# Side-chain swaps in a minibinder against a TfoX N-terminal domain-containing protein

A phenylalanine on a target loop, surrounded by side chains from several binder helices, is the most distinctive residue of this site. The target is a TfoX N-terminal domain-containing protein from Robiginitalea, and the binder is a helical minibinder of 66 residues.

Target sequence: MPYSKELEDRLNRMLESRHPEASKHLTVKYMFGGLAYLYKGKMSVGVVGHSLMARVPANAMEQALLRRGARPMDFTGRVMKEFVFVDPEGFRDDSEMEQWIEWGLEHARQKSAPPKRIAGK

Starting binder sequence: QYHPGILIIVAMGPKARQVALKAARKRLAESGDVSLEARVEKVLVDVALNDPEAIGDALDEQFAKQ

The predicted pose of the binder on its target:
């Protein structure tokens, strides 16, 4: 398997138990060598090999990249603004994995929300 | 034999990723596979090579077309 089944099972259990309302809007895709969880059509978290992939809100990226096991998506010395790969030492306990899930869902909610302009006034 | 998909490729280090992206682009361009998955992966590989800051939006767009 190109991704950890144990990590998928653990992620599913946490989503179902801690995020039951969000889970109603999640679609899970196994494509392109990994597992992607889309919240209302926006990528939130995923599984790549034995690592989590988390899509983190811009205001949380600096904090997220300081966490144990966090690696940036780095293209030729440029750190991409949205994605963090988290190795297993970064989600050893459920509270750590829960934080990555929360950031991923928060990002996807922001991306799926209508623009916050006051244009309707 | 085994060809890593785009999600595996973007998790690589930057030099290995560039080599793998170019190989994937060539493989997909030479493939006769016209499936939706193959067409989507070709788009994502091109975005990763040409405009990597757009990869998140591109993933959303391609998955949302389903």
């Amino acid at each position: 398997m190109p991704y950890s089944k144990e990590l998928e099972d653990r992620l599913n259990r946490m989503l179902e138990s801690r995020h039951p309302e969000a889970s109603k809007h999640l679609t899970v895709k196994y494509m392109f060598g990994g597992l992607a969880y889309l919240y209302k059509g926006k990528m939130s978290v995923g599984v790549v090999g034995h690592s989590l992939m988390a899509r983190v809100p811009a205001n949380a990226m600096e904090q997220a990249l300081l966490r144990r096991g966090a690696r940036p998506m780095d293209f030729t010395g440029r750190v991409m603004k949205e994605f963090v790969f988290v190795d297993p030492e970064g989600f050893r306990d459920d509270s750590e994995m829960e934080q990555w899930i929360e950031w991923g869902l928060e990002h996807a909610r922001q991306k799926s929300a209508p623009p916050k302009r006051i244009a309707g006034k | 034999q085994y060809h890593p998909g785009i999600l595996i490729i973007v998790a690589m280090g930057p030099k290995a990723r560039q080599v793998a992206l170019k190989a994937a682009r060539k493989r997909l361009a030479e493939s006769g596979d016209v499936s939706l998955e193959a067409r989507v992966e070709k788009v994502l590989v091109d975005v990763a090579l040409n405009d990597p800051e757009a990869i998140g939006d591109a993933l959303d767009e391609q998955f949302a077309k389903q």

All structures, and every gain, loss or tie in binding, are computed estimates rather than measurements. Each mutant carries one swap in the binder and is compared with the baseline, the best design up to that point.

## D60L

Variant D60L, in helix 4, has sharply decreased predicted affinity relative to the starting baseline. D60 forms a salt bridge with target R55, hydrogen-bonds to the M43 backbone and rests against K42. The mutant cannot be placed reliably on the target, plausibly because leucine can form neither polar bond. D60 stays.

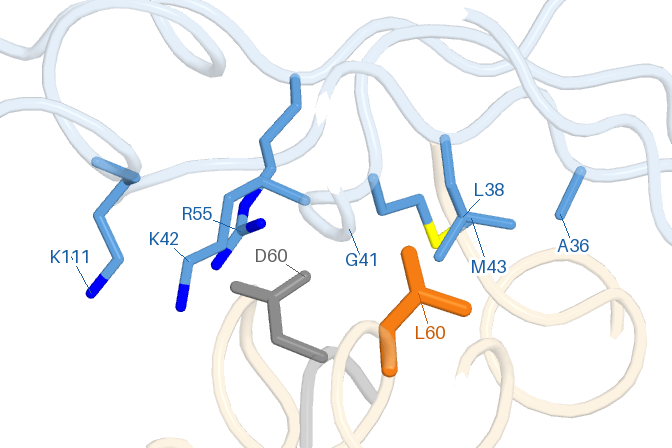
D60L is overlaid on the earlier pose, with the old side chain gray, the new one orange and target residues, including K42, M43 and R55, blue. In every panel, a dashed line is a polar contact in that particular model; the text counts only contacts that most of the models share.

## R17L

With R17L, in helix 2, predicted binding comes out far weaker than for the baseline. R17 hydrogen-bonds to the backbone of target D74 and lies against F75. No dependable binding mode emerges for the mutant. Leucine is shorter and has no side-chain donor, so it probably loses hold of this loop.

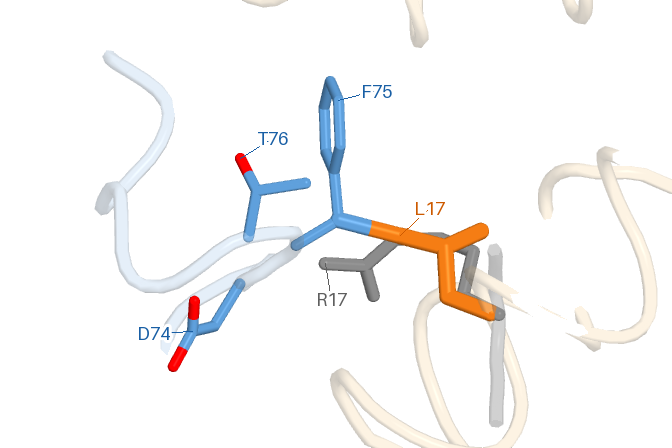
R17L is shown beside target D74, F75 and T76.

## G5D

G5D is predicted to render the binder less sticky toward the target. G5 sits in a loop just before helix 1 and only grazes target F32 and G33. The mutant's placement is uncertain, so contacts offer little explanation, although the loop may need glycine's small size or backbone freedom.

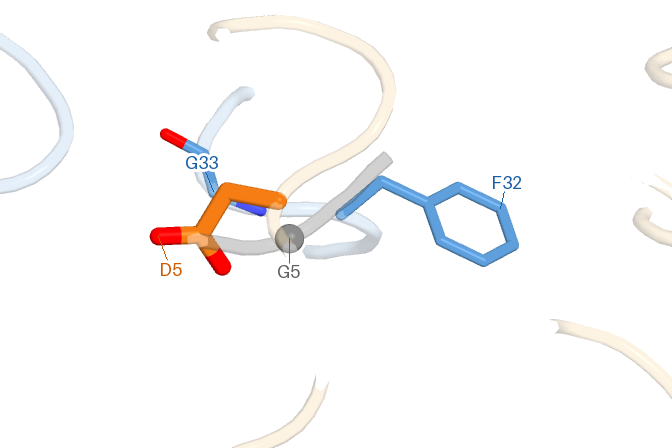
G5D is shown next to target F32 and G33.

## D60Q

Variant D60Q has much lower computed affinity than the baseline, and its position on the target is unresolved. Glutamine can still form hydrogen bonds, but it lacks the charge that pairs D60 with target R55. Together with D60L, this suggests that the carboxylate matters and that polarity alone is insufficient.

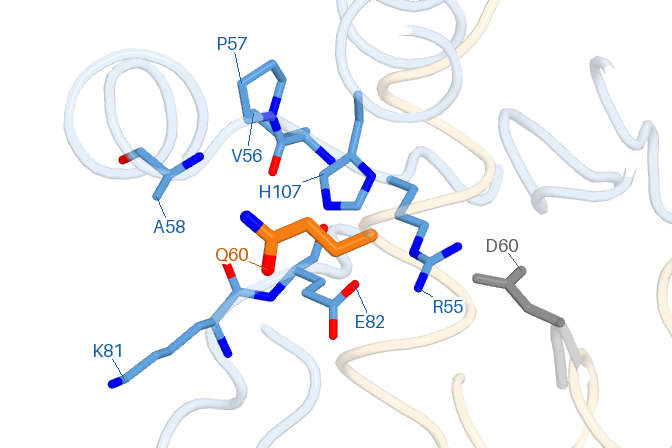
D60Q is overlaid on the earlier pose, with target residues including R55, K81 and E82.

## V40S

With V40S, in helix 3, modelled binding is far weaker than for the baseline. V40 supplies nonpolar packing against target F32, and the mutant yields no trustworthy complex. In this sequence background, a smaller, polar side chain may leave the ring too loosely held. The swap is set aside.

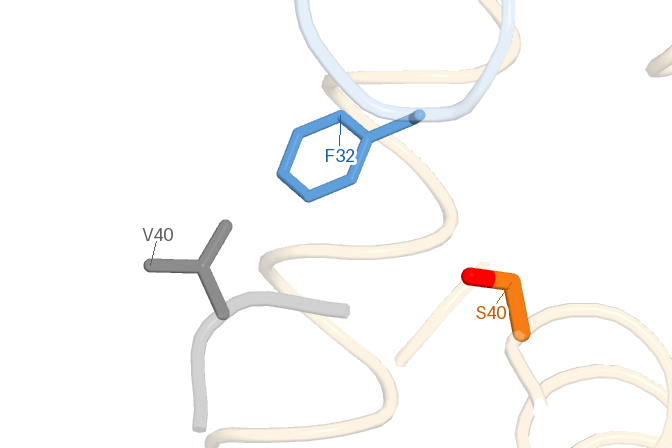
V40S is overlaid on the earlier pose beside target F32.

## E53K

E53K, in helix 4, makes the binder less sticky in the prediction. E53 forms a salt bridge with target R78 and touches M80. The mutant has no well-defined pose, but lysine would put a positive charge near the arginine, a likely source of repulsion. The starting design remains the baseline.

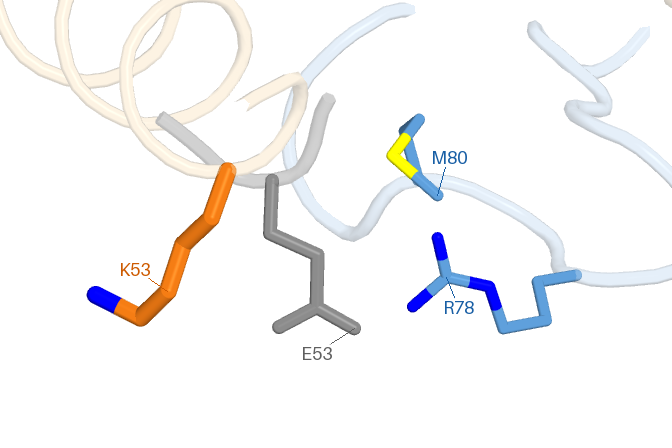
E53K is overlaid on the earlier pose near target R78 and M80.

## I8E

Variant I8E, in helix 1, has increased predicted affinity relative to the baseline. I8 touches only target G33, whereas E8 keeps that contact and also reaches V48. No new salt bridge appears, so the benefit may come from glutamate's longer reach and a tip that tolerates water. I8E is carried forward.

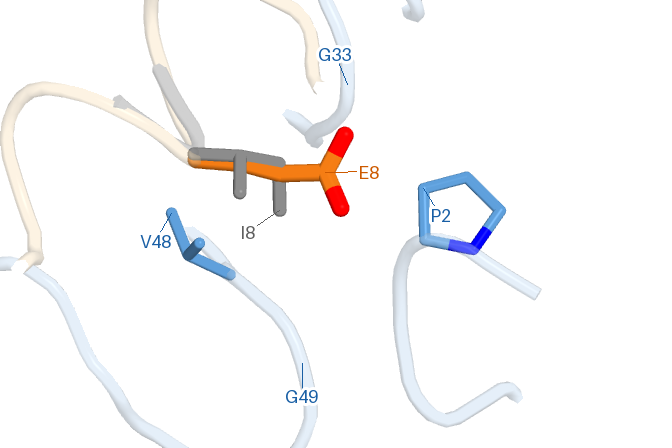
I8E is shown with target P2, G33, V48 and G49.

## P52E

With P52E, in helix 4, computed binding comes out much weaker than for the new baseline. The proline ring lies against target F75, while the glutamate mutant cannot be positioned with confidence. A flexible, charged side chain probably suits that aromatic surface poorly, and proline's rigidity may also help shape the helix's start.

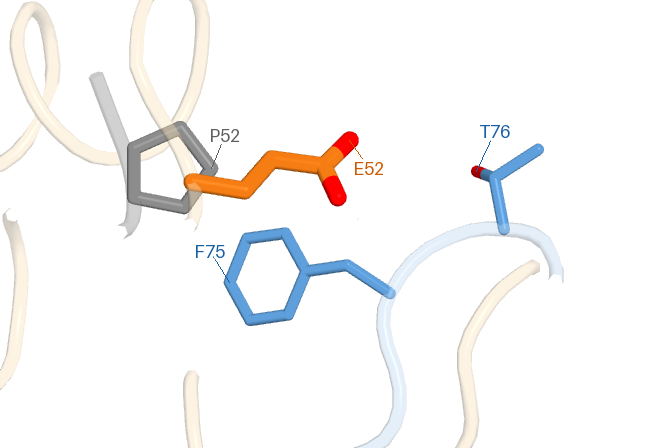
P52E is shown beside target F75 and T76.

## V10L

V10L, in helix 1, is predicted to render the binder far stickier toward the target. Both side chains contact target M73, and elsewhere binder D57 loses its salt bridge with target R55, so the contacts do not explain the gain. Leucine may fill the space beside the methionine better, and it generally favors helices more than valine does. V10L joins I8E in the baseline.

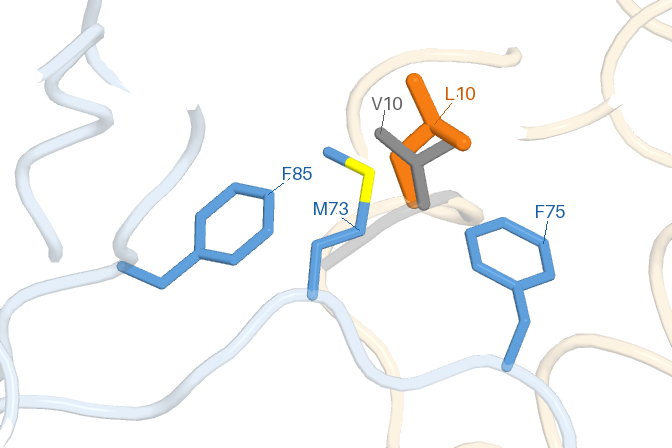
V10L is shown with target M73, F75 and F85.

## R17F

Variant R17F has greatly decreased modelled affinity relative to this baseline. F17 keeps the contact with target F75 and adds M73, but gives up the hydrogen bond to the D74 backbone. Among other shifts, binder E37 loses contact with target F32. Both nonpolar replacements for R17 fare badly, suggesting that packing cannot substitute for its hydrogen bond.

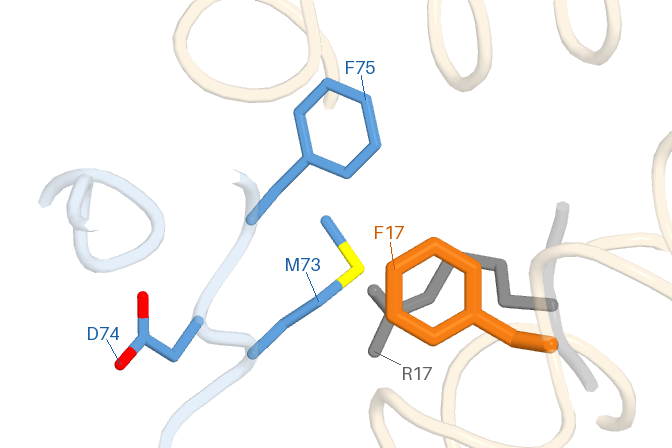
R17F is shown against target M73, D74 and F75.

## F63L

With F63L, in helix 4, predicted binding is about equal to that of the baseline. F63 spreads across target K29, M31, F32, A36 and L38. Leucine retains only F32 and L38, while binder L59 gains contact with target F83. The retained nonpolar packing may be the part that matters most. The baseline keeps F63.

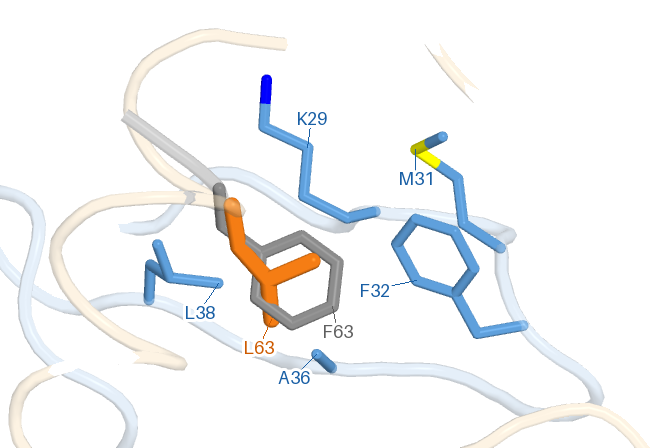
F63L is shown among target K29, M31, F32, A36 and L38.

## E8W

E8W leaves the binder less sticky by computed estimate. Tryptophan keeps the contact with target V48 but trades G33 for G49, and binder L59 replaces I55 against target F83. Of the residues tried here, only glutamate spans both G33 and V48, which a bulky ring may be unable to do. E8 stays.

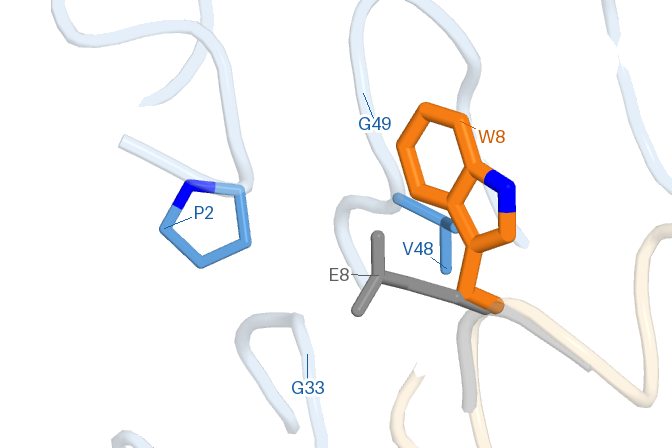
E8W is shown with target P2, G33, V48 and G49.

## G56P

Variant G56P, in helix 4, has lower expected affinity than the baseline. The G56 backbone hydrogen-bonds to target R55, whereas proline loses that bond and touches F83 instead. Nearby, binder I55 moves from target F83 to M73, and binder D60 loses contact with target K42. Proline probably distorts the helix where it approaches the target closely.

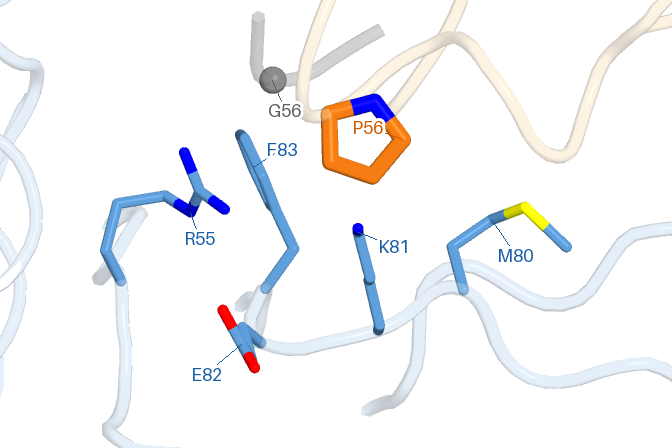
G56P is shown near target residues including R55, M80 and F83.

## I6V

With I6V, in helix 1, modelled binding comes out about level with the baseline. Both residues rest against target F32 and form a backbone-to-backbone hydrogen bond with it. That bond needs no particular side chain, which may explain why a slightly smaller one is tolerated. I6 is retained.

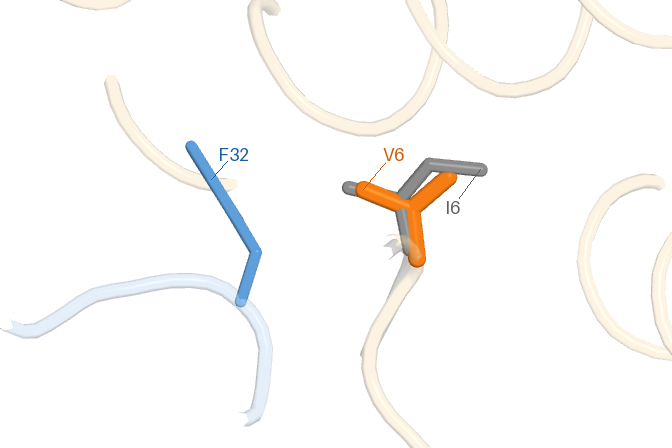
I6V is shown beside target F32.

## D57W

D57W, in helix 4, is predicted to make the binder far less sticky. D57 forms a salt bridge with target K111, while tryptophan finds no lasting contact. Binder E41 and E53 also lose their packing against target F32 and M80, respectively. New packing appears elsewhere but apparently cannot offset these losses, and D57 stays.

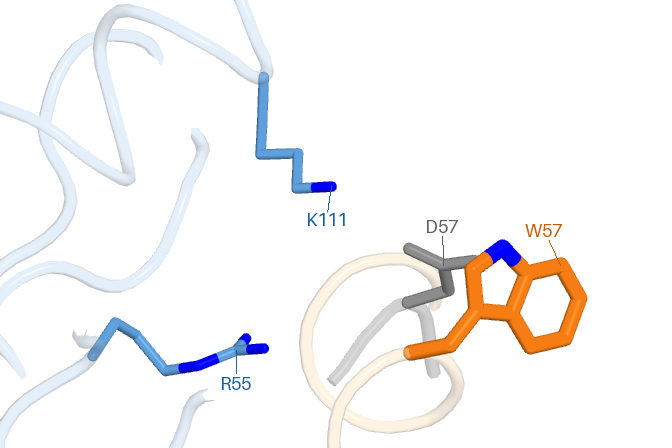
D57W is shown with target R55 and K111.

## V40S

Variant V40S, now made alongside I8E and V10L, has increased predicted affinity relative to the baseline. Serine touches target F32 as valine does, while binder L7 gains contact with target M53 and binder L10 with target F75. The same swap is strongly unfavorable in the starting design. One possibility is that a smaller residue lets the binder settle closer only once helix 1 is better anchored, though the contacts do not establish this. V40S is carried forward.

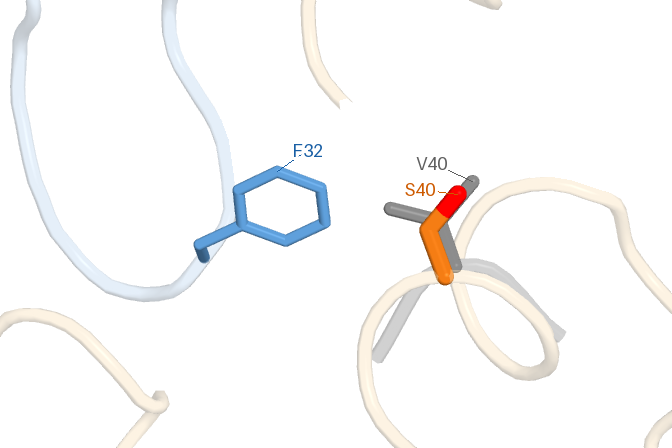
V40S is shown beside target F32.

## I8E, V10L and V40S together

The best design overall combines I8E, V10L and V40S. Its predicted binding is far stronger than that of the starting design, and its interface is modelled with confidence.

Final binder sequence: QYHPGILEILAMGPKARQVALKAARKRLAESGDVSLEARSEKVLVDVALNDPEAIGDALDEQFAKQ

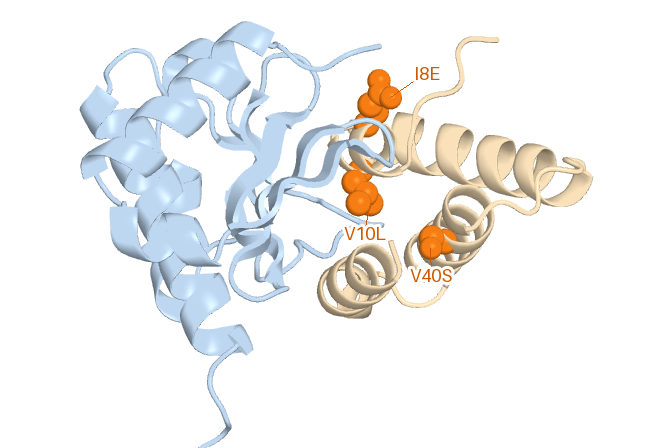
The whole final complex is shown with the target pale blue, the binder pale orange and the side chains that differ from the start as orange spheres.

## What the predictions favor

The predictions favor a binder that encloses target F32, using backbone hydrogen bonds from binder I6 and L7 and packing from helix 3 and F63. Somewhat smaller nonpolar residues are tolerated at binder positions 6 and 63. Position 40 depends on context, with valine preferred in the starting design and serine once E8 and L10 are present.

Around target M73 and F75, the preferred binder residues are leucine at 10, proline at 52 and an arginine at 17 that reaches the target's D74 backbone. At binder position 8, glutamate is favored over both isoleucine and tryptophan. Helix 4 does best with an acidic face, where E53, D57 and D60 pair with target R78, K111 and R55, respectively.

The predictions argue against neutralizing or reversing those charges, making binder position 17 nonpolar, replacing G5 or P52 with an acidic residue, or putting proline in place of G56. They also favor retesting a rejected swap after the surrounding interface has changed.